The target is a bacterial Pleckstrin homology domain-containing protein.

Target sequence: MANLFNGLLGNYSEVSPAELKSQYGMYLMPDEKIEMGFKLIRDSFIITDERIILIDHQGVTGKKTRVASISLESIYEVTMETAGTGFDDSEITIHYIQSPYFKSNNVQVSSYKFEFGKKFNVQPIYVALLTLAHQNHKRLNA

Starting nanobody, numbered sequentially along the chain: DVQLQASGGGSVQAGGSLRLSCVASQNFSDFLAVGWYRQVPGSQRERVALILLALYTYAGSVEGRFTISRDNAKNSIYLQMNNLKPEDSAVYYCRAAWGRSYWGQGTQVTVSS

Modelled complex:
């Protein structure tokens, strides 16, 4: 009796890389490898060896699809927020450097908020992205 | 020029245990993803267990039976395989990746009925 999650803490939304590649492979760069990903009702959060791919179905019917890309190396800060009544209705905001030269004195930054739904435990993803942001700071200031 | 050396494979009866080890030529903490994959002839390599930064994930068929761990002081990752089944028979490869993948040579695991 397999739980619906492949090793992630109680998260029922994780989907195999093979299934994600079947569905979203047209959005990958050559030789890009999907490492892990999550499908929600209308949205997907995919971690590859290069970036986060955020797929969002927009509009009343969901016919418009937005595909966003955030380079792993551009991520410098992560925030996590619950709805104030519990952690099962949580969101993650990724803060990233948008300008092309990360060591510039004139960087531009942006953010992307992703809602994971009521029962998704975002804490492990928050810690993973925080670890990445910390490693990026060390690399950029080395 | 990262080199990975996997070991610990062998033959075991169903229900038995094995522990795989993988030693790297540099710190595993330098990689985005580290983990174990397996391959039977005629199939693609499949993910068995992965540490992606702080995230742990397992293939559904091994969850509860296999445990990945990392020892940064020994520059090693491990796969503890308990309650082995014949369908776990495969060549097991360790992997370390950041942008590109580095693979060990593989170690054969054979589980007999």
């Amino acid at each position: 009796m397999a739980n619906l999650f492949n090793g992630l803490l109680g998260n029922y939304s994780e989907v195999s890389p093979a299934e994600l590649k079947s569905q979203y492979g047209m959005y990958l760069m050559p030789d890009e490898k999907i490492e892990m990903g999550f499908k929600l009702i209308r949205d997907s959060f995919i971690i590859t060896d290069e970036r986060i791919i955020l797929i969002d179905h927009q509009g009343v019917t969901g016919k418009k699809t937005r595909v966003a890309s955030i380079s792993l190396e551009s991520i410098y800060e992560v925030t996590m927020e619950t709805a104030g009544t519990g952690f099962d209705d949580s969101e993650i905001t990724i803060h990233y450097i948008q300008s092309p030269y990360f060591k510039s004195n004139n960087v531009q930054v942006s953010s992307y908020k992703f809602e994971f739904g009521k029962k998704f435990n975002v804490q492990p993803i928050y810690v993973a992205l925080l670890t990445l942001a910390h490693q990026n700071h060390k690399r950029l200031n080395a | 020029d990262v080199q990975l050396q996997a070991s610990g494979g062998g033959s075991v009866q169903a229900g038995g245990s094995l522990r795989l080890s993988c030693v790297a030529s540099q710190n595993f903490s330098d990689f985005l993803a580290v983990g174990w994959y397996r391959q039977v002839p005629g199939s693609q390599r499949e993910r068995v267990a992965l540490i992606l930064l702080a995230l742990y994930t397992y293939a559904g068929s091994v969850e509860g039976r296999f445990t990945i761990s990392r020892d940064n002081a020994k520059n090693s990752i491990y796969l503890q395989m308990n309650n082995l089944k014949p369908e776990d028979s495969a060549v097991y490869y360790c992997r370390a990746a950041w942008g590109r993948s580095y693979w060990g040579q593989g170690t054969q695991v054979t589980v007999s009925s």

All structures and effects on binding described here were computed, not measured.

The first mutant carried L50D in CDR2 and showed a large predicted loss of affinity compared with the starting design. The binder's L50 had only grazed target E35, and with aspartate there the model could not place the nanobody reliably. A carboxylate beside a glutamate would be expected to repel it, which is the likely cause.

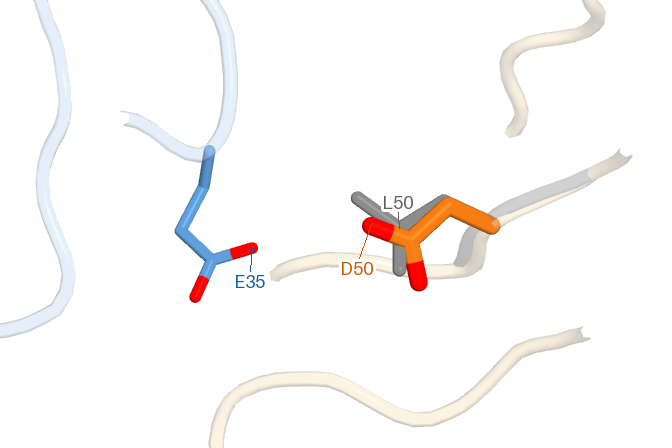
L50D near target E35, with the mutant laid onto the earlier pose, the old side chain in gray, the new one in orange and target residues in blue. In every panel, a dashed line is a polar contact in that particular model; the text follows the consensus of the predictions, so the two can differ.

The next mutant combined L32V in CDR1 with L50H and L55I in CDR2, and its complex is likely much tighter than the starting one. Binder V32 kept the leucine's contacts with target D49 and L72. H50 rested against target E35 and hydrogen bonded to it, as suits a side chain that can donate to a carboxylate. I55 still met target M36 and A128 but exchanged P124 and I125 for F5.

The pose also shifted. Binder A33 reached target E35 and binder W98 reached target L72, while binder R47 lost its salt bridge to target E14 and its contact with P17, and binder T57 lost its hydrogen bond to E14. No single mutation can be credited, and all three were carried forward as the best design so far.

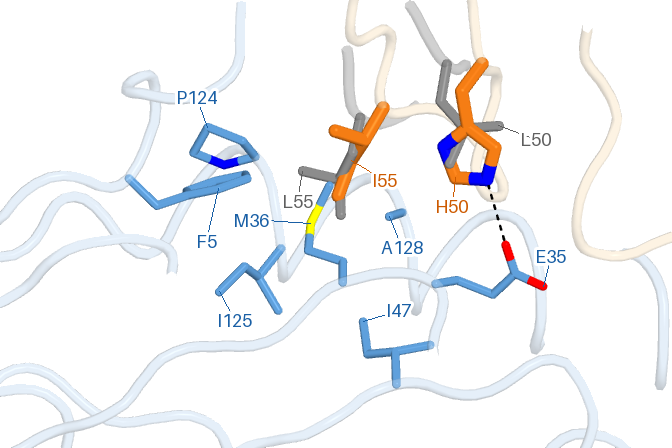
L55I and L50H with target F5, E35, M36, I47, P124, I125 and A128.

The model said that T57V, in CDR2, greatly weakened the interface relative to the best design so far. The threonine had only brushed target M36, yet the mutant had no dependable binding pose. Valine has nearly the same shape but lacks the hydroxyl, so that group may matter to the loop itself. The target contacts did not explain the loss.

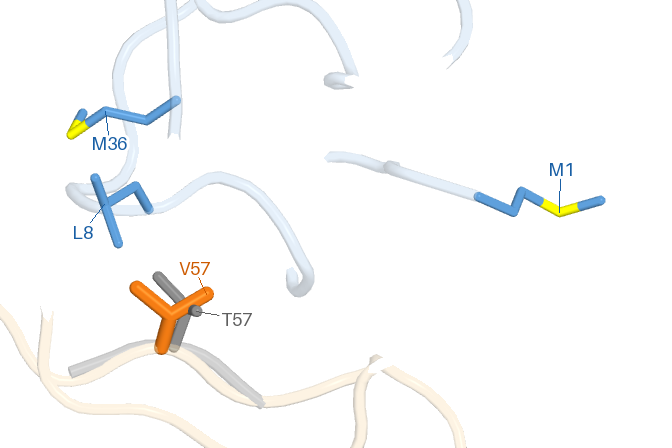
T57V with target M1, L8 and M36.

Compared with the best design so far, the binder carrying L52M in CDR2 lost predicted affinity. Methionine lay against the same target residues as leucine, namely E35, M36 and I47, and the backbones of binder S29 and D30 even gained hydrogen bonds to target Q135 and R139. The contacts therefore gave no clear reason, though a branched leucine may fit this spot better than a flexible methionine.

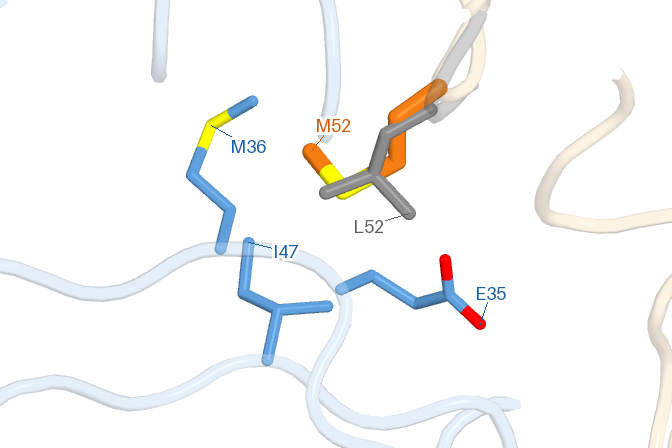
L52M with target E35, M36 and I47.

With S29R in CDR1, the complex is likely about as tight as with the best design so far. The serine had scarcely reached target Q135. The arginine made a backbone hydrogen bond to it but also brought a positive charge close to target K138. These effects may have cancelled, or the position may simply matter little, and S29 was retained.

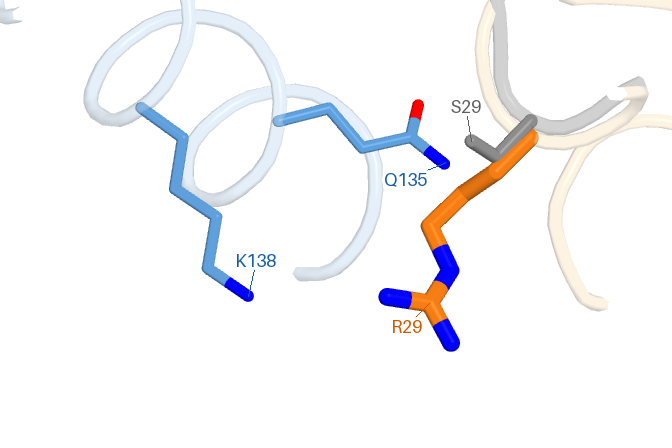
S29R with target Q135 and K138.

According to the model, L53I in CDR2 strengthened the interface. The leucine had contacted A128 and L132 on a target helix, and isoleucine kept both while adding T131. Moving the branch closer to the backbone probably gave a closer fit to the helix surface at the same size and hydrophobicity. This mutant became the best design so far.

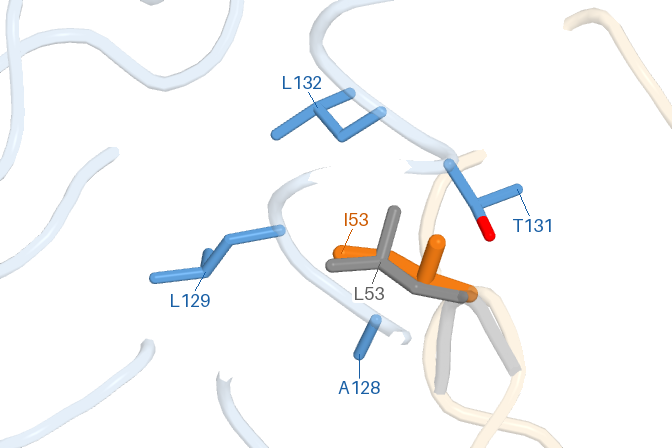
L53I with target A128, L129, T131 and L132.

The binder carrying W98D in CDR3 showed a steep drop in predicted affinity against the best design so far. The tryptophan had spread across target L72, E73, L132 and R139, whereas aspartate made only marginal contact with target D49 and E50. The mutation removed a broad ring suited to covering leucines and put a negative charge near acidic residues, and both changes probably hurt.

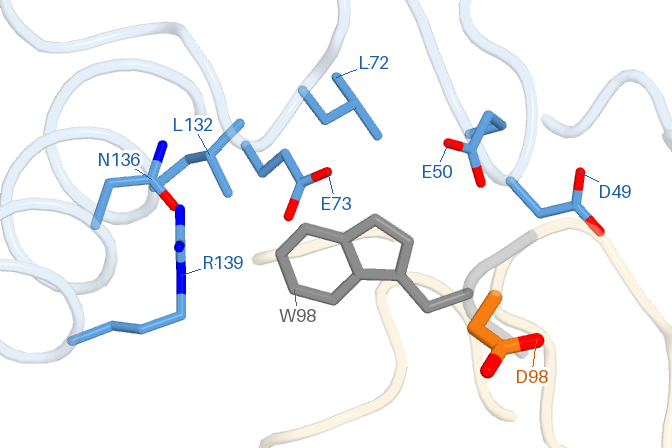
W98D with target D49, E50, L72, E73, L132, N136 and R139.

The complex bearing A97H, also in CDR3, is likely far looser than with the best design so far. The alanine had just touched target D49, and with histidine the model found no convincing pose. There may be too little room for a ring here, even beside an acidic residue that could accept its hydrogen bond.

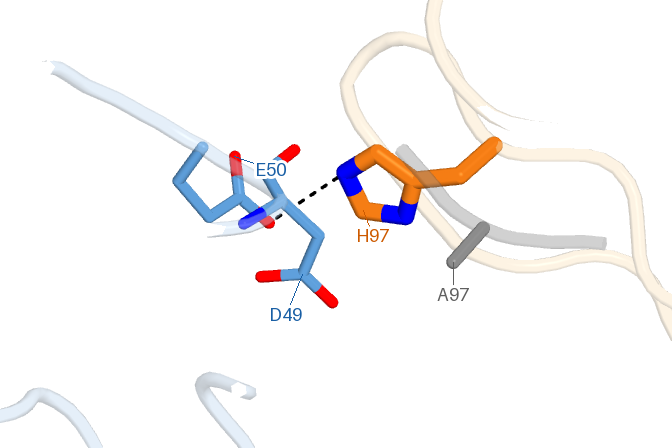
A97H with target D49 and E50.

Another mutant combined I55V and Y58W in CDR2 with R100G in CDR3, and the model said it severely weakened the interface. Binder I55 had rested on target M36 and A128, binder Y58 had no consistent partner, and binder R100 had been in faint contact with target D49. The mutant could not be placed with any certainty. Lost hydrophobic bulk, an oversized ring or a floppier CDR3 could each be responsible, and this mutant could not separate them.

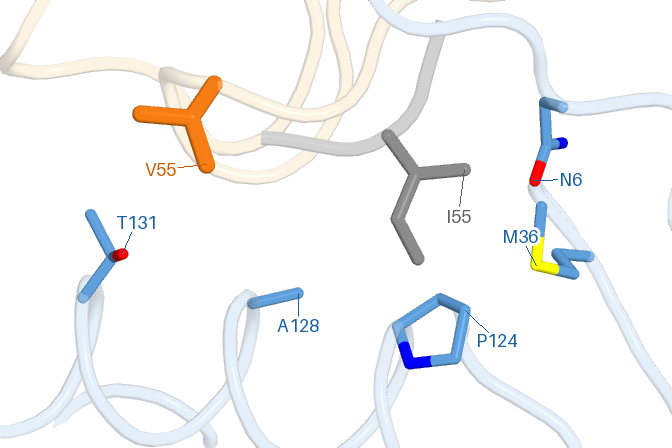
I55V, with the mutant laid onto the earlier pose, shown with target N6, M36, P124, A128 and T131.

Relative to the best design so far, the binder carrying Y56F in CDR2 showed essentially no change in predicted affinity. Neither ring made lasting contact with the target, so the hydroxyl appeared to contribute little. The tyrosine stayed.

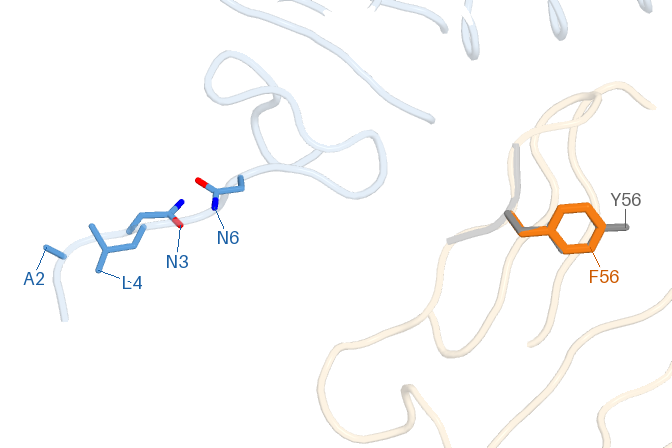
Y56F with target A2, N3, L4 and N6.

With A54G in CDR2, the complex is likely looser than with the best design so far. The alanine's methyl group had sat against target A128. Glycine lost that contact, and the neighbouring binder I53 no longer reached target T131. Even a small side chain seemed to help seat the loop on the helix, and glycine may also have made the loop more mobile.

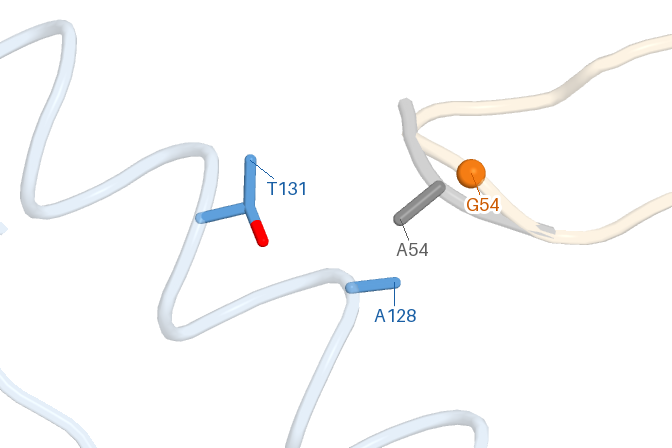
A54G with target A128 and T131.

The model said that S101V in CDR3 weakened the interface considerably. The serine had lightly touched target K33 and D49. Valine leaned on K33 and the backbone of binder G99 gained a hydrogen bond to target D49, but binder R95 lost its salt bridge to D49 and binder W98 came away from target L72. The bulkier, nonpolar side chain probably disturbed how CDR3 lay on this charged patch.

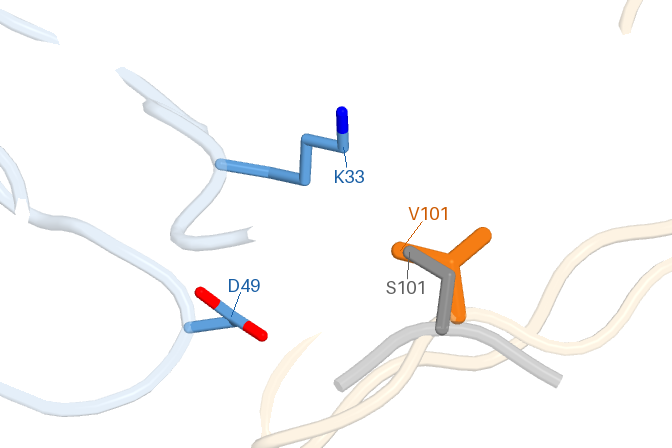
S101V with target K33 and D49.

The binder carrying I53L and A54V in CDR2 together with R95Q in CDR3 had lower predicted affinity than the best design so far. Returning to leucine at binder position 53 gave up target T131, although V54 contacted V127, A128 and T131. Binder R95 had formed salt bridges with target E35 and D49, despite lying against the like-charged K33, and glutamine kept only a hydrogen bond to E35.

Elsewhere, binder D30 gained a backbone hydrogen bond to target R139, binder S101 hydrogen bonded to target D49, and binder V32 lost contact with D49. The earlier single mutant had already favored isoleucine at 53, so the reversal probably contributed. The separate effects of A54V and R95Q remained unknown.

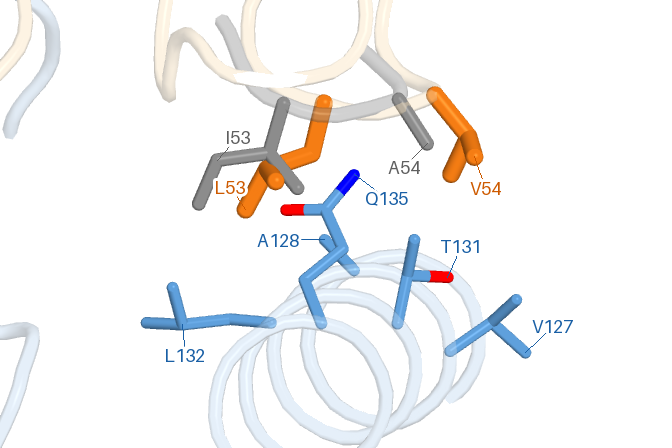
I53L and A54V with target V127, A128, T131, L132 and Q135.

The complex bearing I55H in CDR2 is likely much looser than with the best design so far. Histidine stayed on target M36 but traded A128 for I125. Farther away, the salt bridge from binder R95 to target D49 and the contact between binder W98 and target L72 both disappeared. A flat, polar ring probably fitted this hydrophobic patch poorly enough to unsettle CDR3 as well.

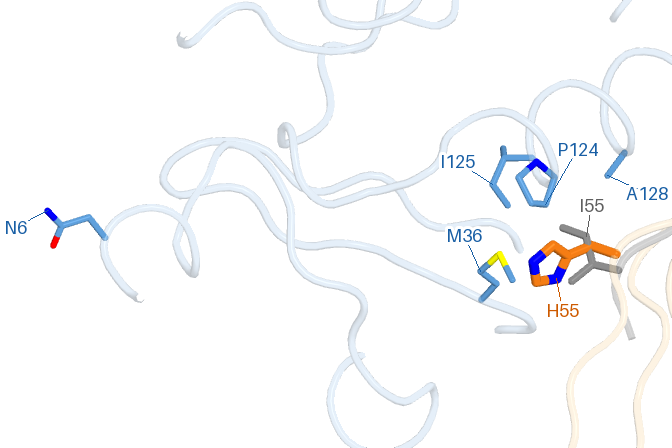
I55H with target N6, M36, P124, I125 and A128.

In the model, I53Y in CDR2 greatly weakened the interface. Isoleucine had fitted against target A128, T131 and L132, while the tyrosine mutant had no trustworthy pose. Since even leucine and isoleucine fared differently here, the site seemed sensitive to shape, and a long aromatic side chain was probably too large.

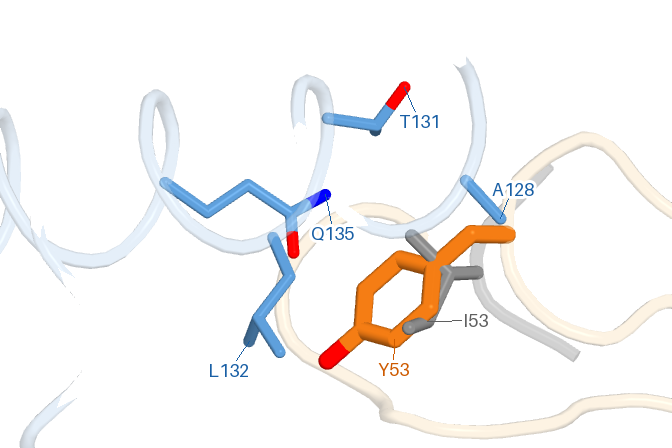
I53Y with target A128, T131, L132 and Q135.

Compared with the best design so far, the binder carrying A54T in CDR2 gained predicted affinity. Alanine had simply rested on target A128. Threonine hydrogen bonded to that residue's backbone and contacted target T131, and binder I55 picked up target P124. A hydroxyl and a methyl on one short side chain likely let it use both the polar and nonpolar parts of the helix surface. This mutant became the best design so far.

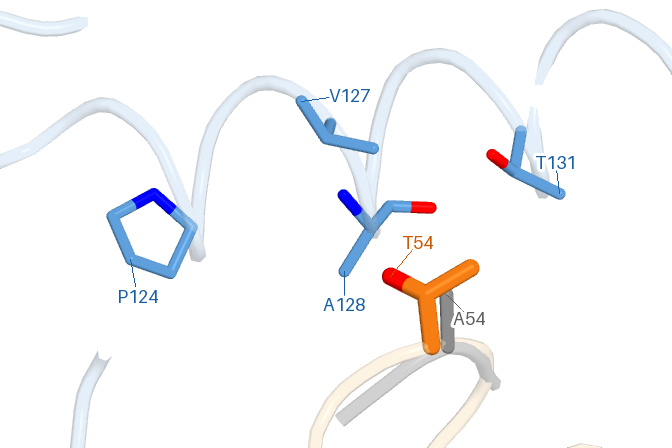
A54T with target P124, V127, A128 and T131.

With S29L in CDR1, the complex is likely no different in strength from the best design so far. Leucine, like serine, only skimmed target Q135. Together with the arginine result, this suggested a tolerant position at the rim of the interface, and serine was kept.

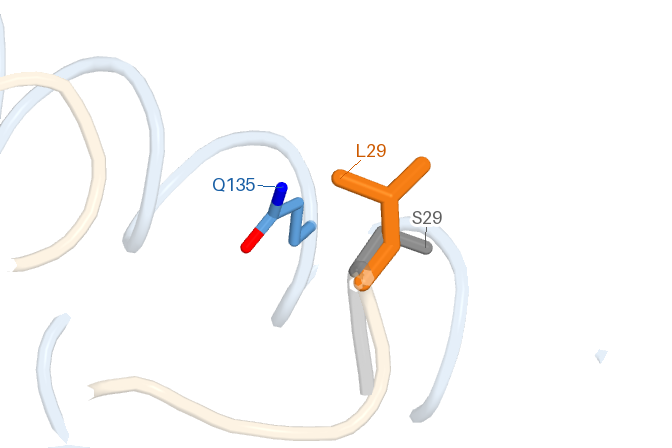
S29L with target Q135.

The model said that A33V in CDR1, Y56H in CDR2 and R95G in CDR3 together weakened the interface, so they were not kept. Binder V33 added target D49 to the alanine's contact with E35, and binder position 56 still had no steady partner. G95 lost the arginine's contact with target K33 and its salt bridges to E35 and D49. Binder R47 formed a salt bridge with target E35 and the backbone of binder G99 hydrogen bonded to target E50, apparently without making up the difference. Losing R95 is a plausible cause, but it was never mutated alone.

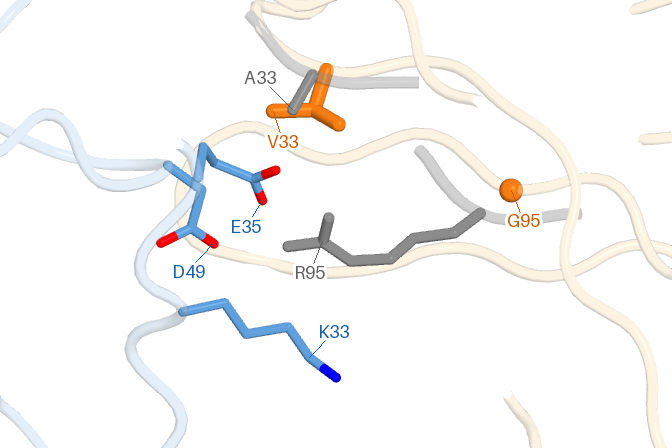
R95G and A33V with target K33, E35 and D49.

The best design overall was the A54T mutant, which also carried L32V, L50H, L53I and L55I. It had a confidently modelled interface and was predicted to bind far better than the starting nanobody.

Final sequence: DVQLQASGGGSVQAGGSLRLSCVASQNFSDFVAVGWYRQVPGSQRERVAHILITIYTYAGSVEGRFTISRDNAKNSIYLQMNNLKPEDSAVYYCRAAWGRSYWGQGTQVTVSS

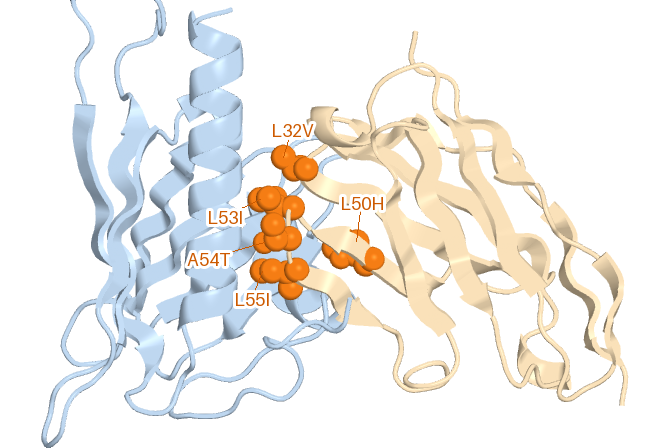
The final complex, with the target in pale blue, the binder in pale orange and the side chains that differ from the start as orange spheres.

For this target, the predictions favor a CDR2 with branched aliphatic side chains: L52 against target E35, M36 and I47, I53 against A128, T131 and L132, and I55 against M36, P124 and A128. Between the isoleucines, they favor a threonine at 54 that can hydrogen bond to the backbone of target A128. In CDR3 they favor the large ring of W98 over target L72, E73, L132 and R139, with V32 from CDR1 also meeting L72.

Opposite the target's acidic E35 and D49, the predictions favor hydrogen bond donors and positive charge, supplied by binder H50 and R95, although the evidence for both came from combined mutations. The backbone of binder G99 also bonds to D49, while framework residues Y37 and R47 meet target K33 and the backbone of E35, respectively.

On the binder, the predictions argue against aspartate at 50 or 98, methionine at 52, tyrosine at 53, glycine at 54, histidine at 55, valine at 57, and extra bulk at 97 or 101. Positions 29 and 56 tolerated the single mutations tried but offered no predicted gain.